Engineer: A proline juts from a loop at the binding site of our target, a lipocalin-like domain-containing protein from Actinomycetes. The binder is a 63-residue minibinder.

Target: MRTADTAPHVRTAAGTLALAAALVLAGCSTPPPAPGTAPSAEATPSGSASATGTAPLSALTGAWEMTRLEVGTAGALASVPYSGQVVFTDAGTMSVQARNPDAAAPDGPYTVGGYEAFHGTVAPVDDDSLAVEVDSALAPALVGRTLARDFAVTGDTLVLTPTDPSEGFRATYQRQG

Starting binder: NSSSGSGGSGEKEEREAQAKIFQKSLAEMEERLKKIKDPEELEAYQRLYDYTFQWYQYFLANQ

Modelled complex:
């Protein structure tokens, strides 16, 4: 029962209530002293500087056709008959489709009825790894998950593997040119 | 025997090799499952085992 705990000295509402500029939840606006100059001090509207060190993910840009999918442990991966495509964009997004040609084949964690389809936002993690924040997916359990992948690009070949061994796959792709 | 466009006889050898890889993978997973203590990790790894086992059975049925 919490009826007397309304101490208003912590109330700083986010963006809504001010006139010209959003007020200030963003920084923990302190109404007392600083008529938050934060709005104009954001003189960095050019997020373009975030492009430093783009090389790792820039090699991924484009469309890639799946040539091999393997499942199992890292020491013992077995090929399974999938086809598919993954697309990475310069906007930092990706989209994947994959299917098993046989409707009687088993489903894994990414498929429904033998079909995998999802897209999301991609961020670099290390020089050879990335994370996908899944935005929309055919398999409902994927929505909102963050999927970590190690990647290797050698010429026109891309290999994706999960960082988590319980996902147990290796996907090999060829650049579609 | 080239890795690309291999002839029909290589297909049978490849299937037998993959069946052995499935067996090895399942055996490694069985050992891993004995050691996992975290319930969520155990459940996730059990699902991988079941999925891999279903693929193994599928391969055996479609020789």
């Amino acid at each position: 029962m919490r009826t007397a705990d309304t101490a208003p000295h912590v109330r700083t509402a986010a963006g809504t209530l001010a006139l010209a500029a959003a007020l200030v939840l963003a920084g923990c606006s302190t109404p007392p002293p600083a008529p938050g100059t934060a709005p104009s001090a954001e003189a960095t509207p050019s997020g373009s500087a975030s492009a430093t060190g783009t090389a790792p993910l820039s090699a991924l840009t484009g469309a890639w056709e799946m040539t091999r999918l393997e499942v199992g442990t890292a020491g013992a991966l077995a090929s399974v008959p999938y086809s598919g495509q993954v697309v990475f964009t310069d906007a930092g997004t990706m989209s994947v489709q994959a299917r098993n040609p046989d409707a009687a084949a088993p489903d894994g964690p990414y498929t429904v009825g033998g079909y995998e389809a999802f897209h999301g936002t991609v961020a670099p993690v290390d020089d050879d790894s990335l994370a996908v924040e899944v935005d929309s997916a055919l398999a409902p359990a994927l929505v909102g998950r963050t999927l970590a992948r190690d990647f290797a690009v050698t010429g026109d070949t891309l290999v994706l593997t999960p960082t988590d061994p319980s996902e147990g796959f290796r996907a090999t792709y060829q650049r579609q040119g | 025997n080239s890795s690309s466009g291999s002839g029909g006889s290589g297909e049978k050898e490849e299937r037998e090799a993959q069946a052995k890889i499935f067996q090895k993978s399942l055996a490694e997973m069985e050992e891993r499952l004995k050691k996992i203590k975290d319930p969520e990790e155990l459940e996730a790894y059990q699902r991988l085992y079941d999925y891999t086992f279903q693929w193994y059975q599928y391969f055996l049925a479609n020789q």

Analyst: That proline is target P106. Binder helix 2 lies against its loop and target S166, while helix 1 follows target G72 to S79. Every structure and outcome here is computed, not measured.

Engineer: Each step makes substitutions in the baseline, the best binder so far. Is Q18->N, S25->R and E28->Q a gain, a loss or neutral?

Analyst: A large predicted loss. These helix 1 positions originally hydrogen-bond to target S79, T73 and A76. The variant cannot be placed reliably, so crowding by arginine is only a guess.

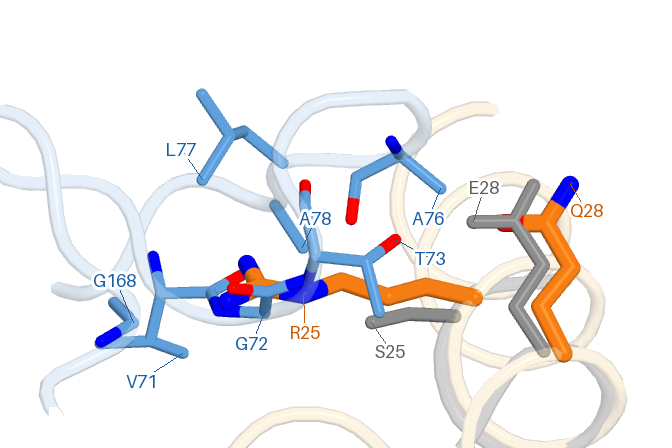
S25->R and E28->Q overlaid on the earlier pose near target T73 and A76, with old side chains gray, new ones orange and target residues blue. These views use one predicted model apiece and draw its polar contacts as dashes; the discussion ignores those that don't recur across predictions.

Engineer: What's the binding outcome of S25->A, E28->I, L48->Q and Q54->K?

Analyst: A predicted improvement, and all four carry forward. Binder A25 and I28 give up hydrogen bonds but still touch target A76 and T73, and K54 stays against target P106. Where leucine only packed, binder Q48 hydrogen-bonds to the backbone of target G72 and G168. Glycines leave backbone accessible to an amide, which may help, though the credit is shared. Binder Y45 also gains a hydrogen bond to target T73.

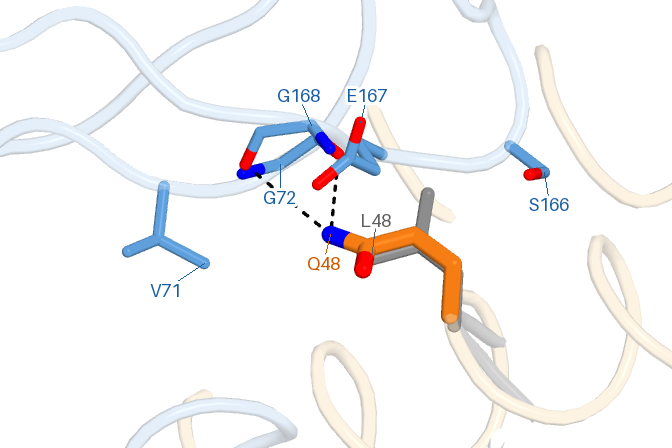
L48->Q near target G72 and G168, with the old binder overlaid on the new pose.

Engineer: What's the verdict on Q48->L, Y51->F and F59->R?

Analyst: Strongly unfavorable in the prediction, with no dependable pose. Leucine cannot make the glutamine's hydrogen bonds, and binder Y51, which rests on target V71 and D107 to P109, loses its hydroxyl. Binder F59 only grazes the target to begin with.

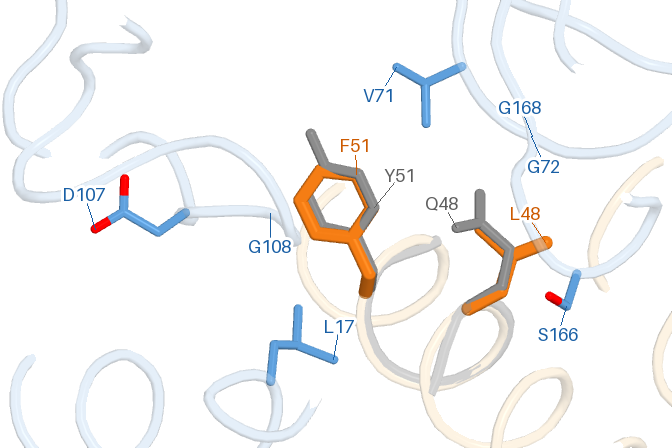
Y51->F and Q48->L overlaid on the earlier pose near target V71, G72 and G168.

Engineer: Is a variant with Q18->F, R47->N and Y58->R likely to gain or lose affinity?

Analyst: Likely to lose a great deal, and its placement is uncertain. Phenylalanine cannot reproduce the hydrogen bond from binder Q18 to the target S79 backbone. Binder Y58 bonds to target D102 and covers A104 to P106, a fit arginine may not match despite its complementary charge. Binder R47 has no stable contact to lose.

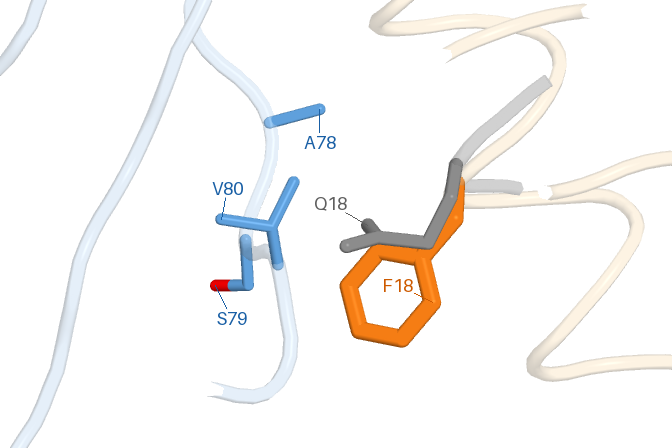
Q18->F overlaid on the earlier pose beside target A78, S79 and V80.

Engineer: How does A44->F, Y45->R and Q48->L compare with the baseline?

Analyst: It is predicted to fall far short. Binder F44 reaches target P109, and R45 trades the tyrosine's bond to target T73 for a salt bridge with D164 and a bond to S166. These apparently cannot offset the lost bonds at binder position 48 and reduced helix 1 packing.

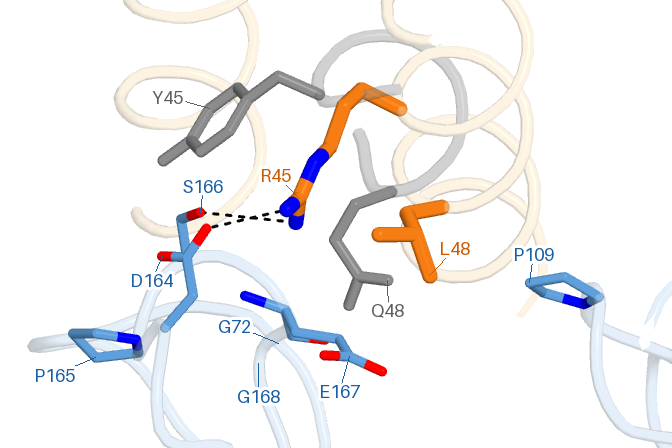
Q48->L and Y45->R near target D164, S166 and E167.

Engineer: How would you label K24->Y, M29->L and R47->F?

Analyst: Neutral in the prediction, so the baseline stays. Binder positions 24 and 29 still touch target A76 and T73. Binder F47 adds packing on target G108 and P109, while Y45 loses its bond to target T73, so the changes may cancel.

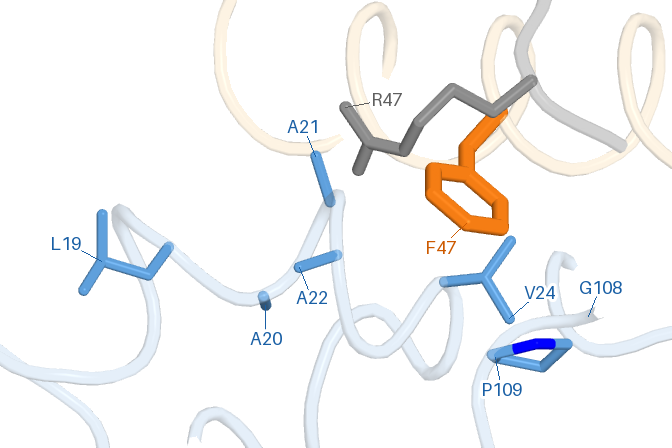
R47->F beside target G108 and P109.

Engineer: What comes of Y51->F, W55->Q and Y58->L?

Analyst: A large predicted reduction, without a trustworthy pose. In the baseline these three aromatics flank the target's P106 loop, with binder W55 also reaching target V80 to Y82. Removing two aromatic side chains and the remaining hydroxyl probably strips too much of that fit.

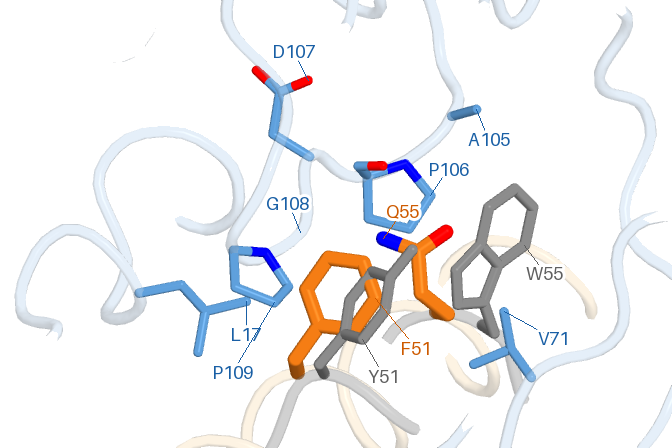
Y51->F and W55->Q overlaid on the earlier pose near target V71 and P106.

Engineer: And the verdict on I21->M, F22->W and Y51->Q?

Analyst: Unfavorable, with much weaker binding expected and no reliable placement. Binder I21 lies along target A76 to A78, and F22 against target V71 and A78. Tryptophan may be too bulky there, and glutamine lacks the flat ring of binder Y51, but I cannot separate the effects.

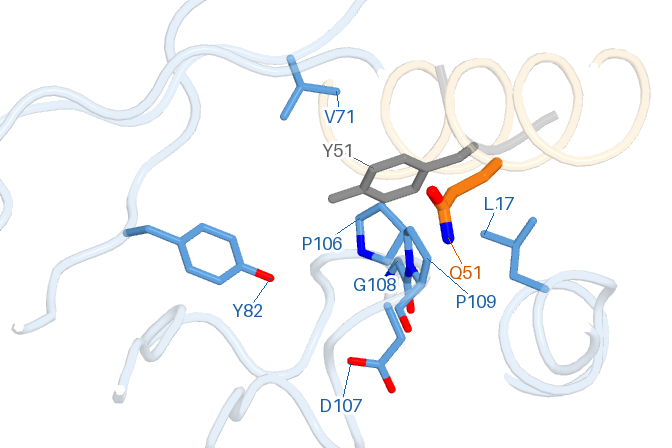
Y51->Q overlaid on the earlier pose near target V71, G108 and P109.

Engineer: Would K24->R, A25->P and R47->L gain or lose affinity?

Analyst: A heavy loss is expected. Binder P25 still touches target A76, but R24 leaves it, and L47 makes no lasting contact. The binder shifts, and its Q18 releases target S79. Proline lacks the backbone hydrogen a helix needs, so distortion of helix 1 is plausible.

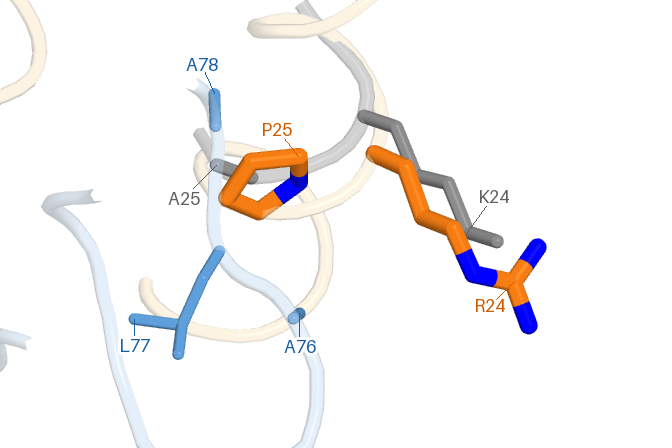
A25->P and K24->R near target A76, with the old binder overlaid on the new pose.

Engineer: How does I21->R, A25->S, E40->A and Y51->W measure up?

Analyst: Below the baseline, by prediction. Binder S25 regains a bond to the target T73 backbone, but R21 loses target A76, and position 40 stays uninvolved. Binder W51 reaches target Y110 instead of D107, and Q48 loses its bond to target G72. The larger ring may disturb that neighboring contact.

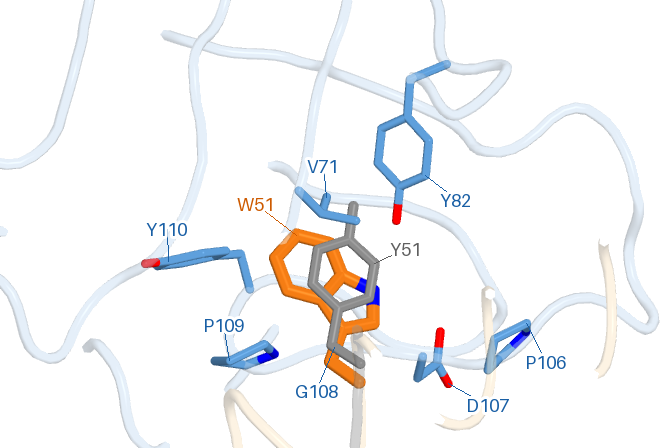
Y51->W near target D107, P109 and Y110, with the old binder overlaid on the new pose.

Engineer: Gain, loss or neutral for R47->F, Q48->T, D50->V and W55->L?

Analyst: A large computed loss. Binder T48 bonds to the target S166 backbone instead of G72 and G168, perhaps too short to bridge them. Binder L55 keeps target V80 and P106 and adds V71, but loses P81, Y82 and A105. Binder F47 touches target P109, while V50 finds no partner.

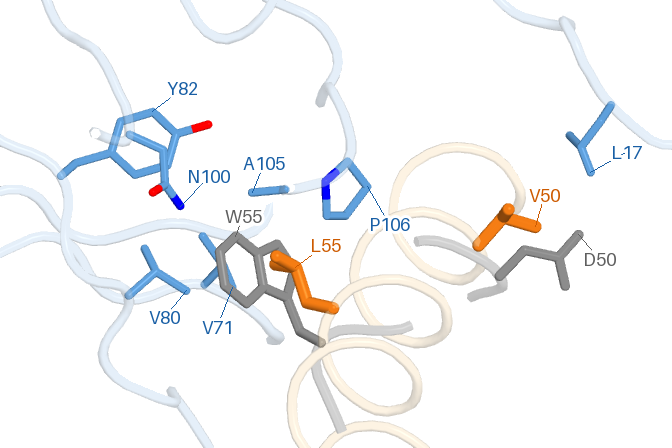
W55->L and D50->V, with target V71, V80, Y82 and P106.

Engineer: What's the outcome of Q18->I, I28->M and K54->Y?

Analyst: A steep predicted reduction. Binder M28 keeps target T73, Y54 adds hydrogen bonds to target N100 and D102, and R32 gains a salt bridge with target D164. But the pose moves, and binder positions 18, 45 and 48 lose their bonds to target S79, T73 and G72. The new contacts seem a poor exchange.

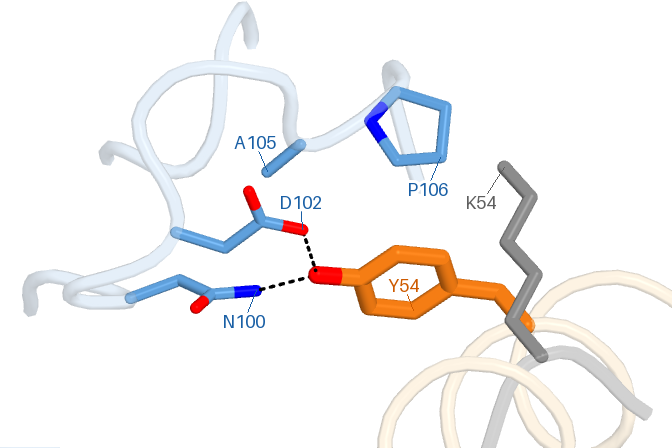
K54->Y near target N100, D102 and P106, with the old binder overlaid on the new pose.

Engineer: Your verdict on Q18->L, Y45->M and Q48->L?

Analyst: Unfavorable, with weaker binding predicted. Binder L18 packs against target A78, M45 against S166, and L48 against S166 to G168. None retains its predecessor's hydrogen bonds, which may explain the decline.

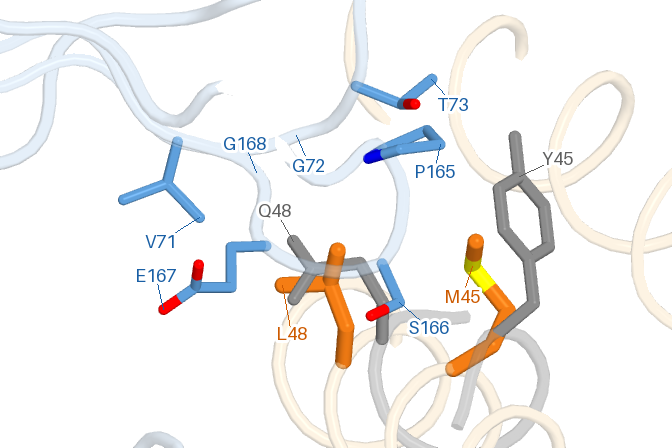
Q48->L and Y45->M near target G72, S166 and G168.

Engineer: Is affinity likely to rise or fall with Y45->F, Q48->R, K54->G and A61->E?

Analyst: Likely to fall. In a shifted pose, binder R48 bonds to the target E167 backbone rather than the two glycines. Binder F45 keeps only target S166, G54 scarcely reaches P106, and E61 stays clear. Glycine may also loosen the helix.

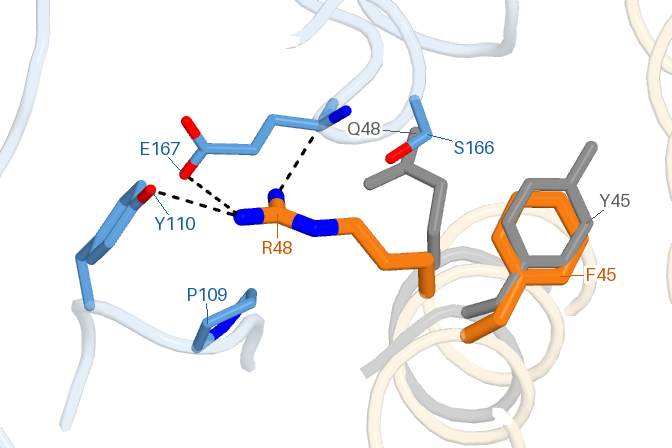
Q48->R and Y45->F near target S166 and E167, with the old binder overlaid on the new pose.

Engineer: How does F22->L, Q23->K and W55->Y compare?

Analyst: It is predicted to outperform the baseline, and replaces it. Binder L22 retains target V71 and A78, and K23 has no persistent contact. Binder Y55 keeps target V80 and P106, adds V71, and drops P81, Y82 and A105. Leucine touches the same residues in a losing variant, so contacts alone do not explain the gain. Binder Y45 also loses its bond to target T73, which suggests that bond is dispensable.

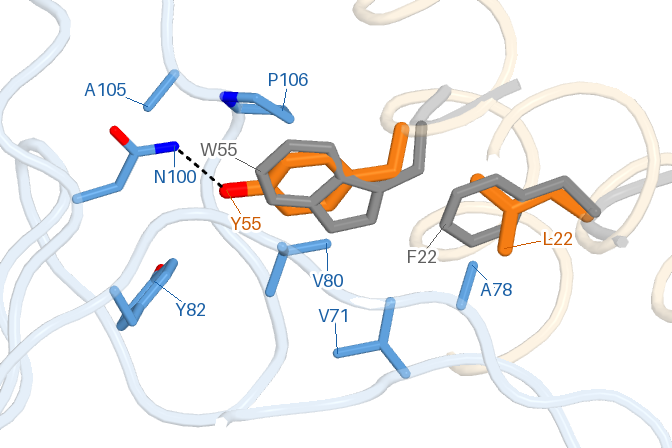
W55->Y and F22->L near target V71, A78, V80 and P106.

Engineer: What label does S4->N, Y45->M and T52->I get?

Analyst: A predicted gain, carried forward. Binder T52 only brushes target G72, whereas I52 packs against V71 and G72, plausibly a better nonpolar fit. Binder M45 keeps target S166 but not P165, and N4 sits in a loop with no stable target contact. Y45->M also appears in a losing variant, so its companions seem to matter.

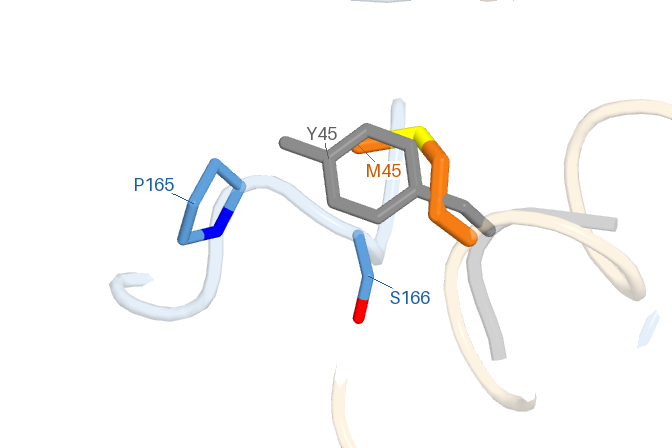
Y45->M beside target P165 and S166.

Engineer: Which design is best overall?

Analyst: That one, which has a confidently modelled interface and is predicted to bind far better than the start: NSSNGSGGSGEKEEREAQAKILKKALAIMEERLKKIKDPEELEAMQRQYDYIFKYYQYFLANQ

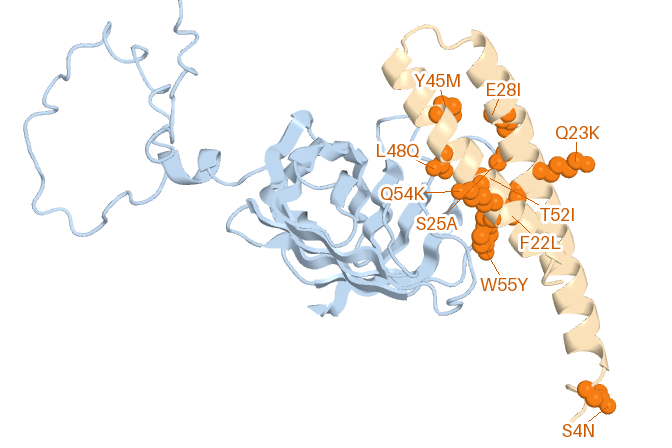
The final complex, target pale blue and binder pale orange, with side chains that differ from the start as orange spheres.

Engineer: So what does this target want?

Analyst: On binder helix 1, the predictions favor nonpolar I21, L22, A25, I28 and M29 along target G72 to A78. On helix 2, they favor glutamine at 48 for the backbone of target G72 and G168, isoleucine at 52 against V71, and methionine at 45 against S166. Tyrosines at binder 51, 55 and 58 surround the target's P106 loop alongside K54, with Y58 bonding to target D102.

They disfavor proline within helix 1, and trading established backbone bonds for peripheral salt bridges. Every variant replacing binder Q18, Q48, Y51 or Y58 fares worse, though always alongside other substitutions, so those preferences remain inferences.